Q: Which surface of the target, a DUF4440 domain-containing protein, does this 88-residue minibinder cover?

Target: MNSQDAEIVDEITRNYREQCDAVVGADVDALRGLLAENFTLTHMTGYLQPNAEWLDDIASGQMTYHSIRNVDISTDVRGDDVTLTARSHTHATIWGATGTWPLQLHITYAHTPTGWVAARIVASTW

Starting binder: SDLELLERLEEALERLRRKIERVLREAGEERKERRKAYFENRLEFIQFEVAVVRRRRKKAGRLTPEIREDVEEILELIKEMLEIVENA

Structure prediction before any mutation:
Amino acid sequence: MNSQDAEIVDEITRNYREQCDAVVGADVDALRGLLAENFTLTHMTGYLQPNAEWLDDIASGQMTYHSIRNVDISTDVRGDDVTLTARSHTHATIWGATGTWPLQLHITYAHTPTGWVAARIVASTW
Amino acid sequence: SDLELLERLEEALERLRRKIERVLREAGEERKERRKAYFENRLEFIQFEVAVVRRRRKKAGRLTPEIREDVEEILELIKEMLEIVENA
Repeated sequence: MNSQDAEIVDEITRNYREQCDAVVGADVDALRGLLAENFTLTHMTGYLQPNAEWLDDIASGQMTYHSIRNVDISTDVRGDDVTLTARSHTHATIWGATGTWPLQLHITYAHTPTGWVAARIVASTW
Repeated sequence: SDLELLERLEEALERLRRKIERVLREAGEERKERRKAYFENRLEFIQFEVAVVRRRRKKAGRLTPEIREDVEEILELIKEMLEIVENA
């Protein structure tokens, strides 16, 4: 892996860990800065949630992230195809459903003039 | 009706919850721990699917055909899980 790829890996890994901190802290301003404007989150049920809806649900408490324990974080940098896959145990209350889920997030990153931001998250179980 | 289908979903979920509680109460200590983790994880997942259906119905203002199909799939999943719990 060359030094340019290593810098990208460090940046997207930092972005992911900041996302975790932001959702647990309900810091929607911080979270907004980590996401692309057209960002979407697809939940493990297949429900697609746009940027604004996800941030609003966190702000209102309809989605509350209690804790995230990361078990594995891996990255794949292939040209313009920059992704991160995280496996965690996520304890959350989502629309009234409380659980601790073995959650896998596949995050696609997009490059902007200010750096790399998350453009899409697809969630599944592991 | 839409209300009746949603009531069936809630009743099915509650029936599953009660059945799991009963089976875990009757199990031996070691068997109880393995079953508890499995059944609770499955129940939590089903509860989340129900929450998504409620969310989608609330945003759509009605039970669309797509949402109705999802409700029927969840009901079938609950039925299958009730059988698994019964035979555990």

A: Its second helix lies across a patch of strands and loops bearing the target's Met44, Thr45, Tyr47, Ile94, Trp95 and Trp101, and reaches the acidic Glu53 and Asp57 on a target helix. All structures and binding changes here are computed, not measured.

Q: The binder's Glu44 rests on target Gly99 and hydrogen-bonds to the backbone of Thr100. Would E44Y likely compromise the hold?

A: Yes, it likely would. No reliable pose emerges, perhaps because the ring fits poorly against the target's backbone.

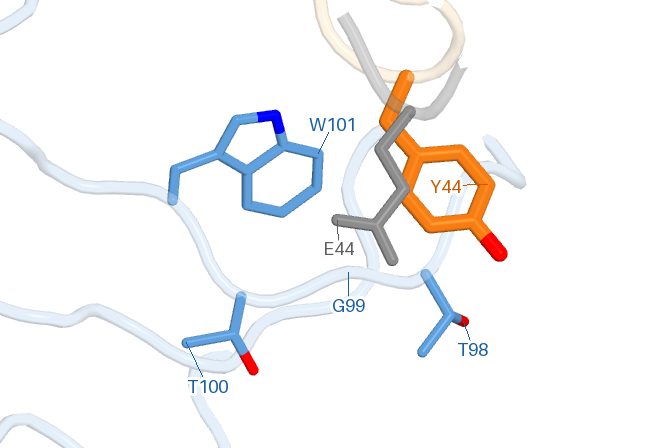
E44Y beside target Gly99, Thr100 and Trp101, with the old side chain gray, the new one orange and target residues blue. In every panel, a dashed line is a polar contact in that particular model; only those that persist from model to model count as bonds in the text.

Q: Binder Arg55 lies against target Tyr47 and Trp95, forms salt bridges with Glu53 and Asp57, and hydrogen-bonds to Gln62. Is predicted binding worse or better with R55Y?

A: Better, and the substitution is kept. Tyrosine packs against Tyr47, Trp95 and both acids, and hydrogen-bonds to the acids. It probably suits a site that is part aromatic, part polar.

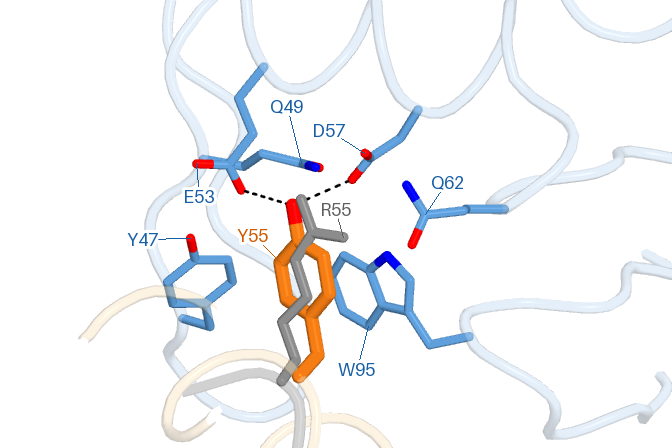
R55Y among target Tyr47, Glu53, Asp57 and Trp95.

Q: Binder Ala51 sits against target Trp95. Is the A51S variant predicted to bind more tightly than the best design so far?

A: No, far less tightly, with no dependable pose. A hydroxyl may be costly to bury against tryptophan, and serine favors helices less than alanine does.

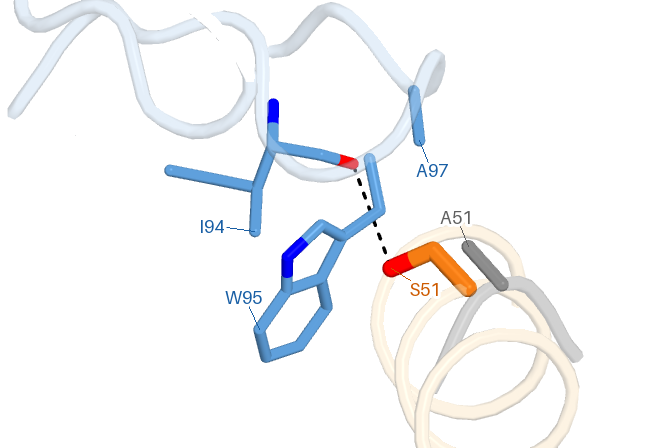
A51S near target Ile94, Trp95 and Ala97.

Q: Binder Lys59 touches target Glu53. Would K59P hurt the modelled grip?

A: Yes, severely, and the placement becomes uncertain. Proline removes a positive charge beside an acid and probably distorts the helix.

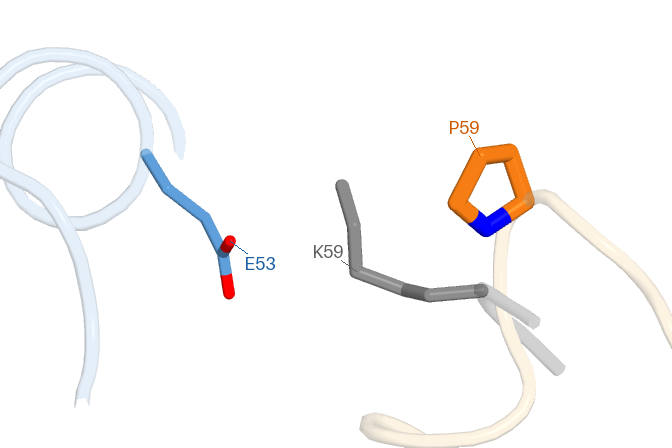
K59P near target Glu53.

Q: The next round combines Q47R, A51R, Y55Q and R56Y. Binder Gln47 grazes target Ala97, Ala51 meets Trp95, Tyr55 bonds to the acids, and Arg56 lies on Tyr47. Would these strengthen the computed grip?

A: No, they weaken it greatly, leaving no trustworthy pose. Losing Tyr55 is a plausible cause, but the four substitutions cannot be separated.

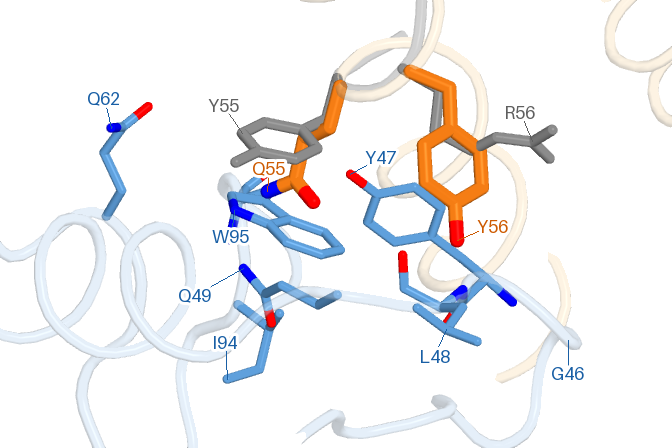
Y55Q and R56Y, laid onto the earlier design's pose, near target Tyr47, Gln62 and Trp95.

Q: Binder Tyr55 contacts target Tyr47 and Trp95 as well as Glu53 and Asp57. How is predicted binding affected by Y55F?

A: Very negatively, with no convincing pose. Only the hydroxyl is removed, which suggests that its hydrogen bonds to the acids matter greatly. Arginine could also bond to them, whereas phenylalanine cannot.

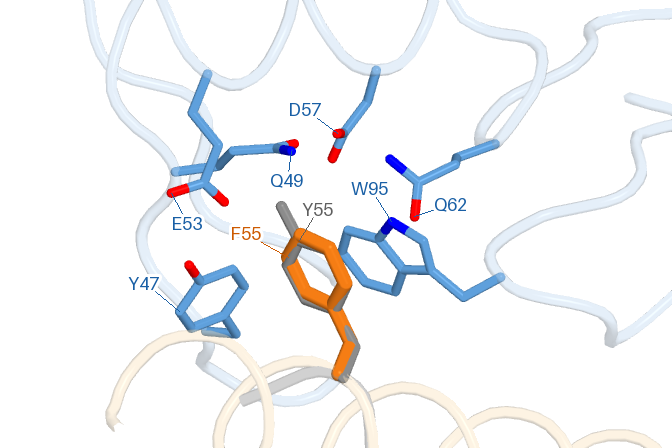
Y55F, laid onto the earlier design's pose, among target Tyr47, Glu53, Asp57 and Trp95.

Q: Binder Glu44 touches target Gly99, Phe45 touches Met44, Tyr55 bonds to the acids, and Lys59 meets Glu53. Would E44Q, F45L, Y55F and K59I together likely compromise the hold?

A: Yes, likely by a wide margin, and no pose is reliable. Y55F does comparable harm alone, so this says little about the other three.

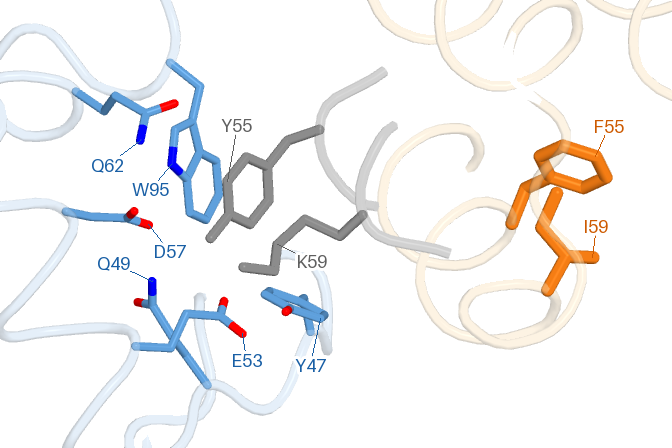
Y55F and K59I, laid onto the earlier design's pose, near target Tyr47, Glu53 and Asp57.

Q: Binder Val52 nestles against target Thr45, Tyr47 and Trp95. Is modelled binding worse or better with V52T?

A: Much better, and it joins R55Y in the best design so far. Threonine keeps all three contacts and adds a hydrogen bond to Thr45. Being shaped like valine, it probably gains that bond without disturbing the fit.

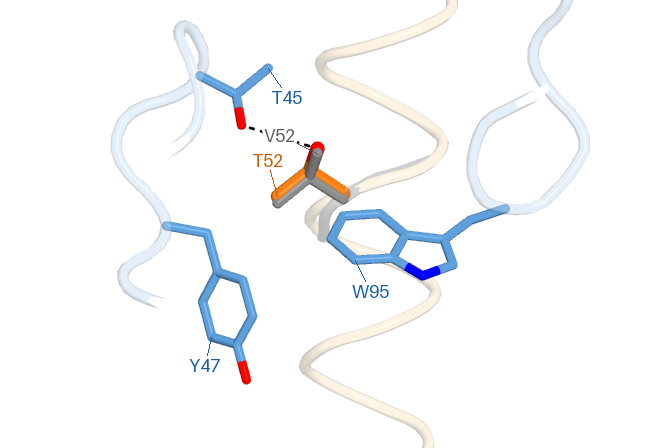
V52T among target Thr45, Tyr47 and Trp95.

Q: Now come Q47F, F48Y, E49Y and A51E. Binder Gln47 brushes target Ala97 and Thr98; Phe48 contacts Met44, Thr45, Ile94, Trp95 and Trp101; Glu49 touches Thr45; and Ala51 meets Trp95. Is this variant expected to bind more tightly?

A: No, less tightly. The new Phe47 packs on target Ala97, Tyr48 hydrogen-bonds to His43 but loses Trp95, Tyr49 keeps Thr45, and Glu51 touches Trp95 and Ala97. Placing a charge beside tryptophan may cost something, though no substitution is isolated.

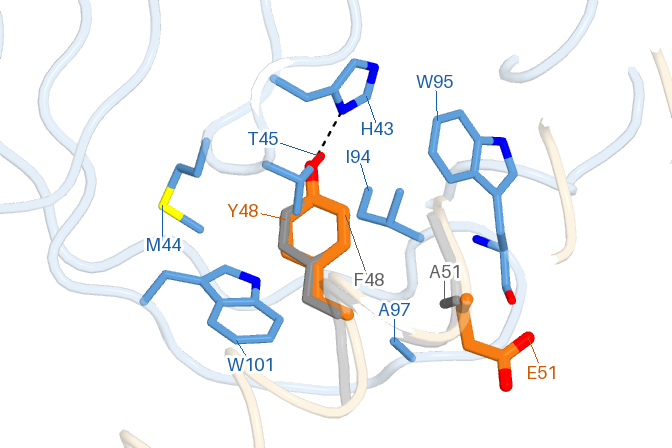
F48Y and A51E near target His43, Ile94, Trp95 and Trp101.

Q: Binder Glu44 meets target Gly99 and Thr100, Phe45 lies on Met44, Gln47 skims Ala97 and Thr98, and Phe48 occupies the patch around Ile94. Would E44N, F45Y, Q47E and F48L hurt the predicted grip?

A: No, they improve it, and all four carry forward. Asn44 packs against target Trp101, with a backbone hydrogen bond to it. Tyr45 stays on Met44, Glu47 barely reaches Ala97, and Leu48 keeps Met44, Thr45, Ile94 and Trp101 but not Trp95. The shorter side chains may seat the helix better, but the credit belongs to the group.

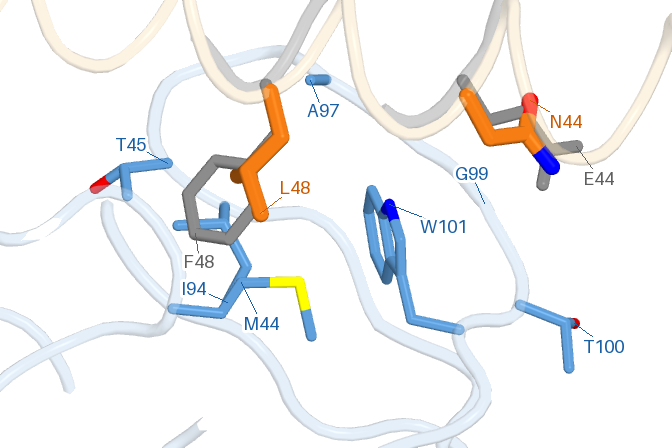
F48L and E44N near target Met44, Ile94, Thr100 and Trp101.

Q: Glu10, on the binder's first helix, has no lasting contact with the target. Would E10M strengthen the computed grip?

A: No, it stays roughly where it was, so the substitution is dropped. Methionine is also away from the interface. Binder Asn44 gains a hydrogen bond to the backbone of target Thr100, with no evident benefit.

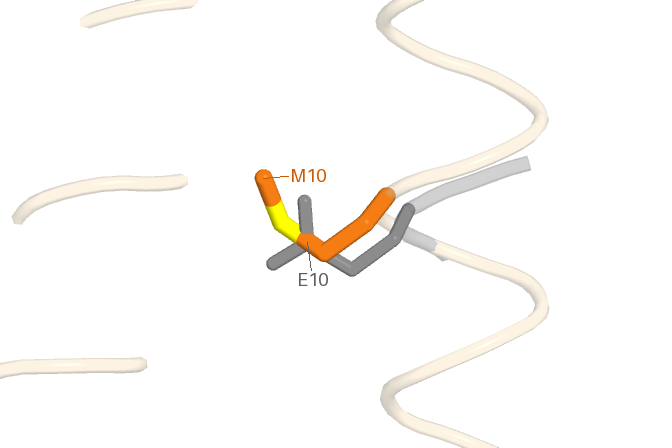
E10M, with no target residue close enough to be drawn.

Q: Binder Glu47 only grazes target Ala97. How is predicted binding affected by E47P?

A: Negatively. Proline grazes Ala97 too, and the bond from binder Asn44 to target Thr100 appears again, so the contacts don't explain the loss. Proline probably strains the helix that carries the interface.

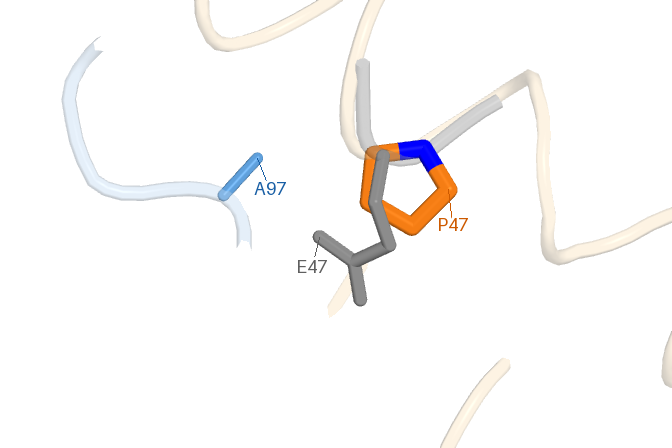
E47P beside target Ala97.

Q: Binder Tyr45 lies on target Met44, Glu47 brushes Ala97, Arg56 rests on Tyr47, and Lys58 makes no steady contact. Would Y45W, E47L, R56N and K58H likely compromise the hold?

A: Yes, likely a great deal, with no credible pose. Tryptophan may crowd Met44, or asparagine may fall short of Tyr47, but the cause is unresolved.

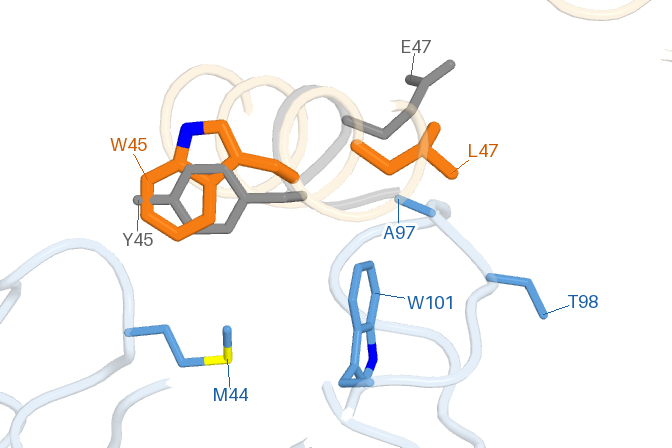
E47L and Y45W near target Met44, Ala97 and Trp101.

Q: Binder Tyr45 touches target Met44, Leu48 sits by Ile94 and Trp101, Glu49 meets Thr45, and Tyr55 bonds to the acids. Is modelled binding worse or better with Y45F, L48K, E49S and Y55M?

A: Far worse, and the pose is uncertain. Lysine brings charge into a largely nonpolar patch, and methionine cannot replace tyrosine's hydrogen bonds. Either could be responsible.

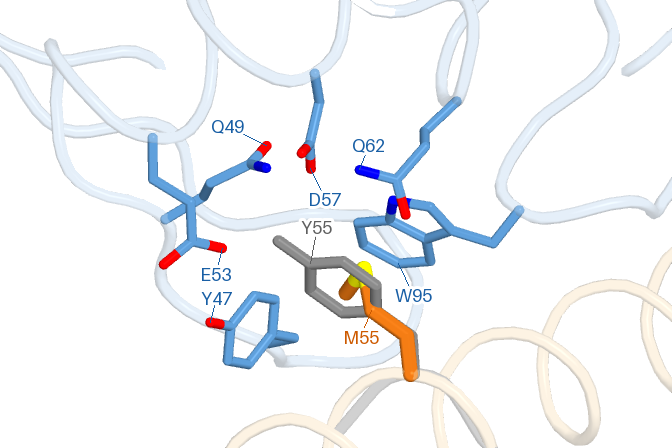
Y55M, laid onto the earlier design's pose, among target Tyr47, Glu53, Asp57 and Trp95.

Q: Binder Asn44 bonds to target Trp101, Tyr45 covers Met44, Leu48 contacts both of those plus Thr45 and Ile94, and Arg56 lies on Tyr47. With N44G, Y45M, L48Q and R56K, is binding predicted to be tighter?

A: No, it is looser. Gly44 hardly reaches Trp101, while Met45 touches target Met44 and Thr125. Gln48 keeps leucine's contacts and hydrogen-bonds to the Ile94 backbone, and Lys56 stays on target Tyr47. Lost packing on Trp101 and a more polar position 48 may outweigh the additions.

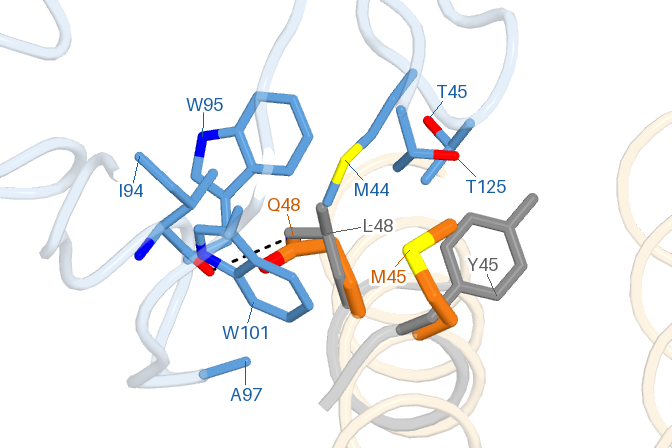
L48Q and Y45M near target Met44, Ile94, Trp101 and Thr125.

Q: Binder Arg17 and Glu30 make no steady target contact, Glu47 skims Ala97, and Glu49 touches Thr45. Would R17E, E30G, E47A and E49A hurt the expected grip?

A: No, it should hold steady, and they are not kept. Positions 17 and 30 remain out of contact, and the alanines only brush Ala97 and Thr45. The glutamates at binder positions 47 and 49 seem to contribute little.

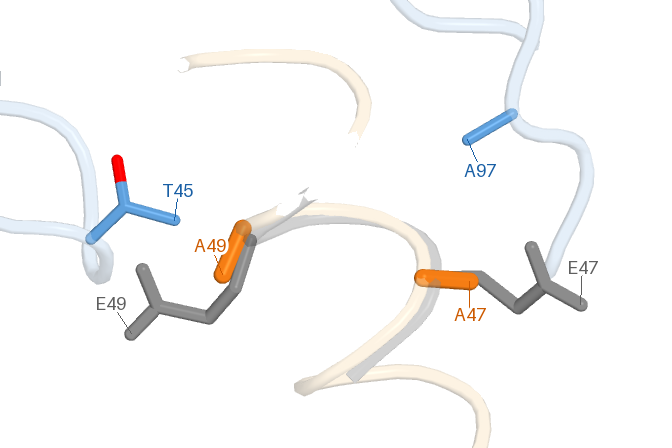
E49A and E47A beside target Thr45 and Ala97.

Q: Binder Asn44 bonds to target Trp101, Thr52 bonds to Thr45, Arg56 lies on Tyr47, and Lys59 meets Glu53. Would N44H, T52N, R56M and K59N strengthen the predicted grip?

A: No, they weaken it sharply, and no pose can be trusted. Losing threonine's close fit is a reasonable suspect, though all four alter interface positions.

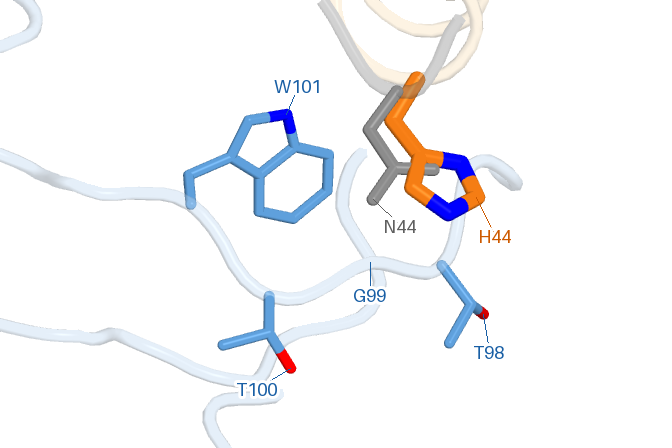
N44H near target Gly99, Thr100 and Trp101.

Q: Which design is best overall?

A: The one carrying R55Y, V52T, E44N, F45Y, Q47E and F48L. It is predicted to bind far better than the start, and its modelled interface is confident.

Final binder: SDLELLERLEEALERLRRKIERVLREAGEERKERRKAYFENRLNYIELEVATVRYRRKKAGRLTPEIREDVEEILELIKEMLEIVENA

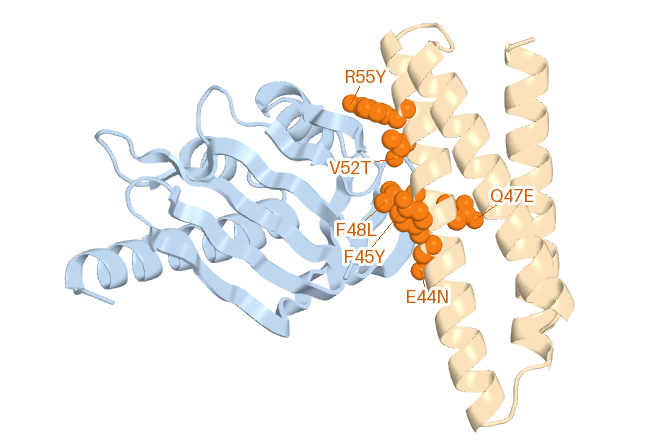
The whole final complex, with the target pale blue, the binder pale orange and side chains that differ from the start as orange spheres.

Q: What does this target want from a binder?

A: The predictions most clearly favor tyrosine at binder position 55, packing on target Tyr47 and Trp95 while bonding to Glu53 and Asp57, and threonine at 52, bonding to Thr45. They prefer alanine to serine at 51, against Trp95.

With support only from combined substitutions, they favor nonpolar leucine at 48 near target Ile94, compact asparagine at 44 beside Trp101, and an aromatic at 45 on Met44. Binder Arg56 and Lys59 persist against target Tyr47 and Glu53, while positions 47 and 49 tolerate alanine.

They disfavor proline in the binding helix, tyrosine at 44, and a side chain at 55 that cannot bond to the acids.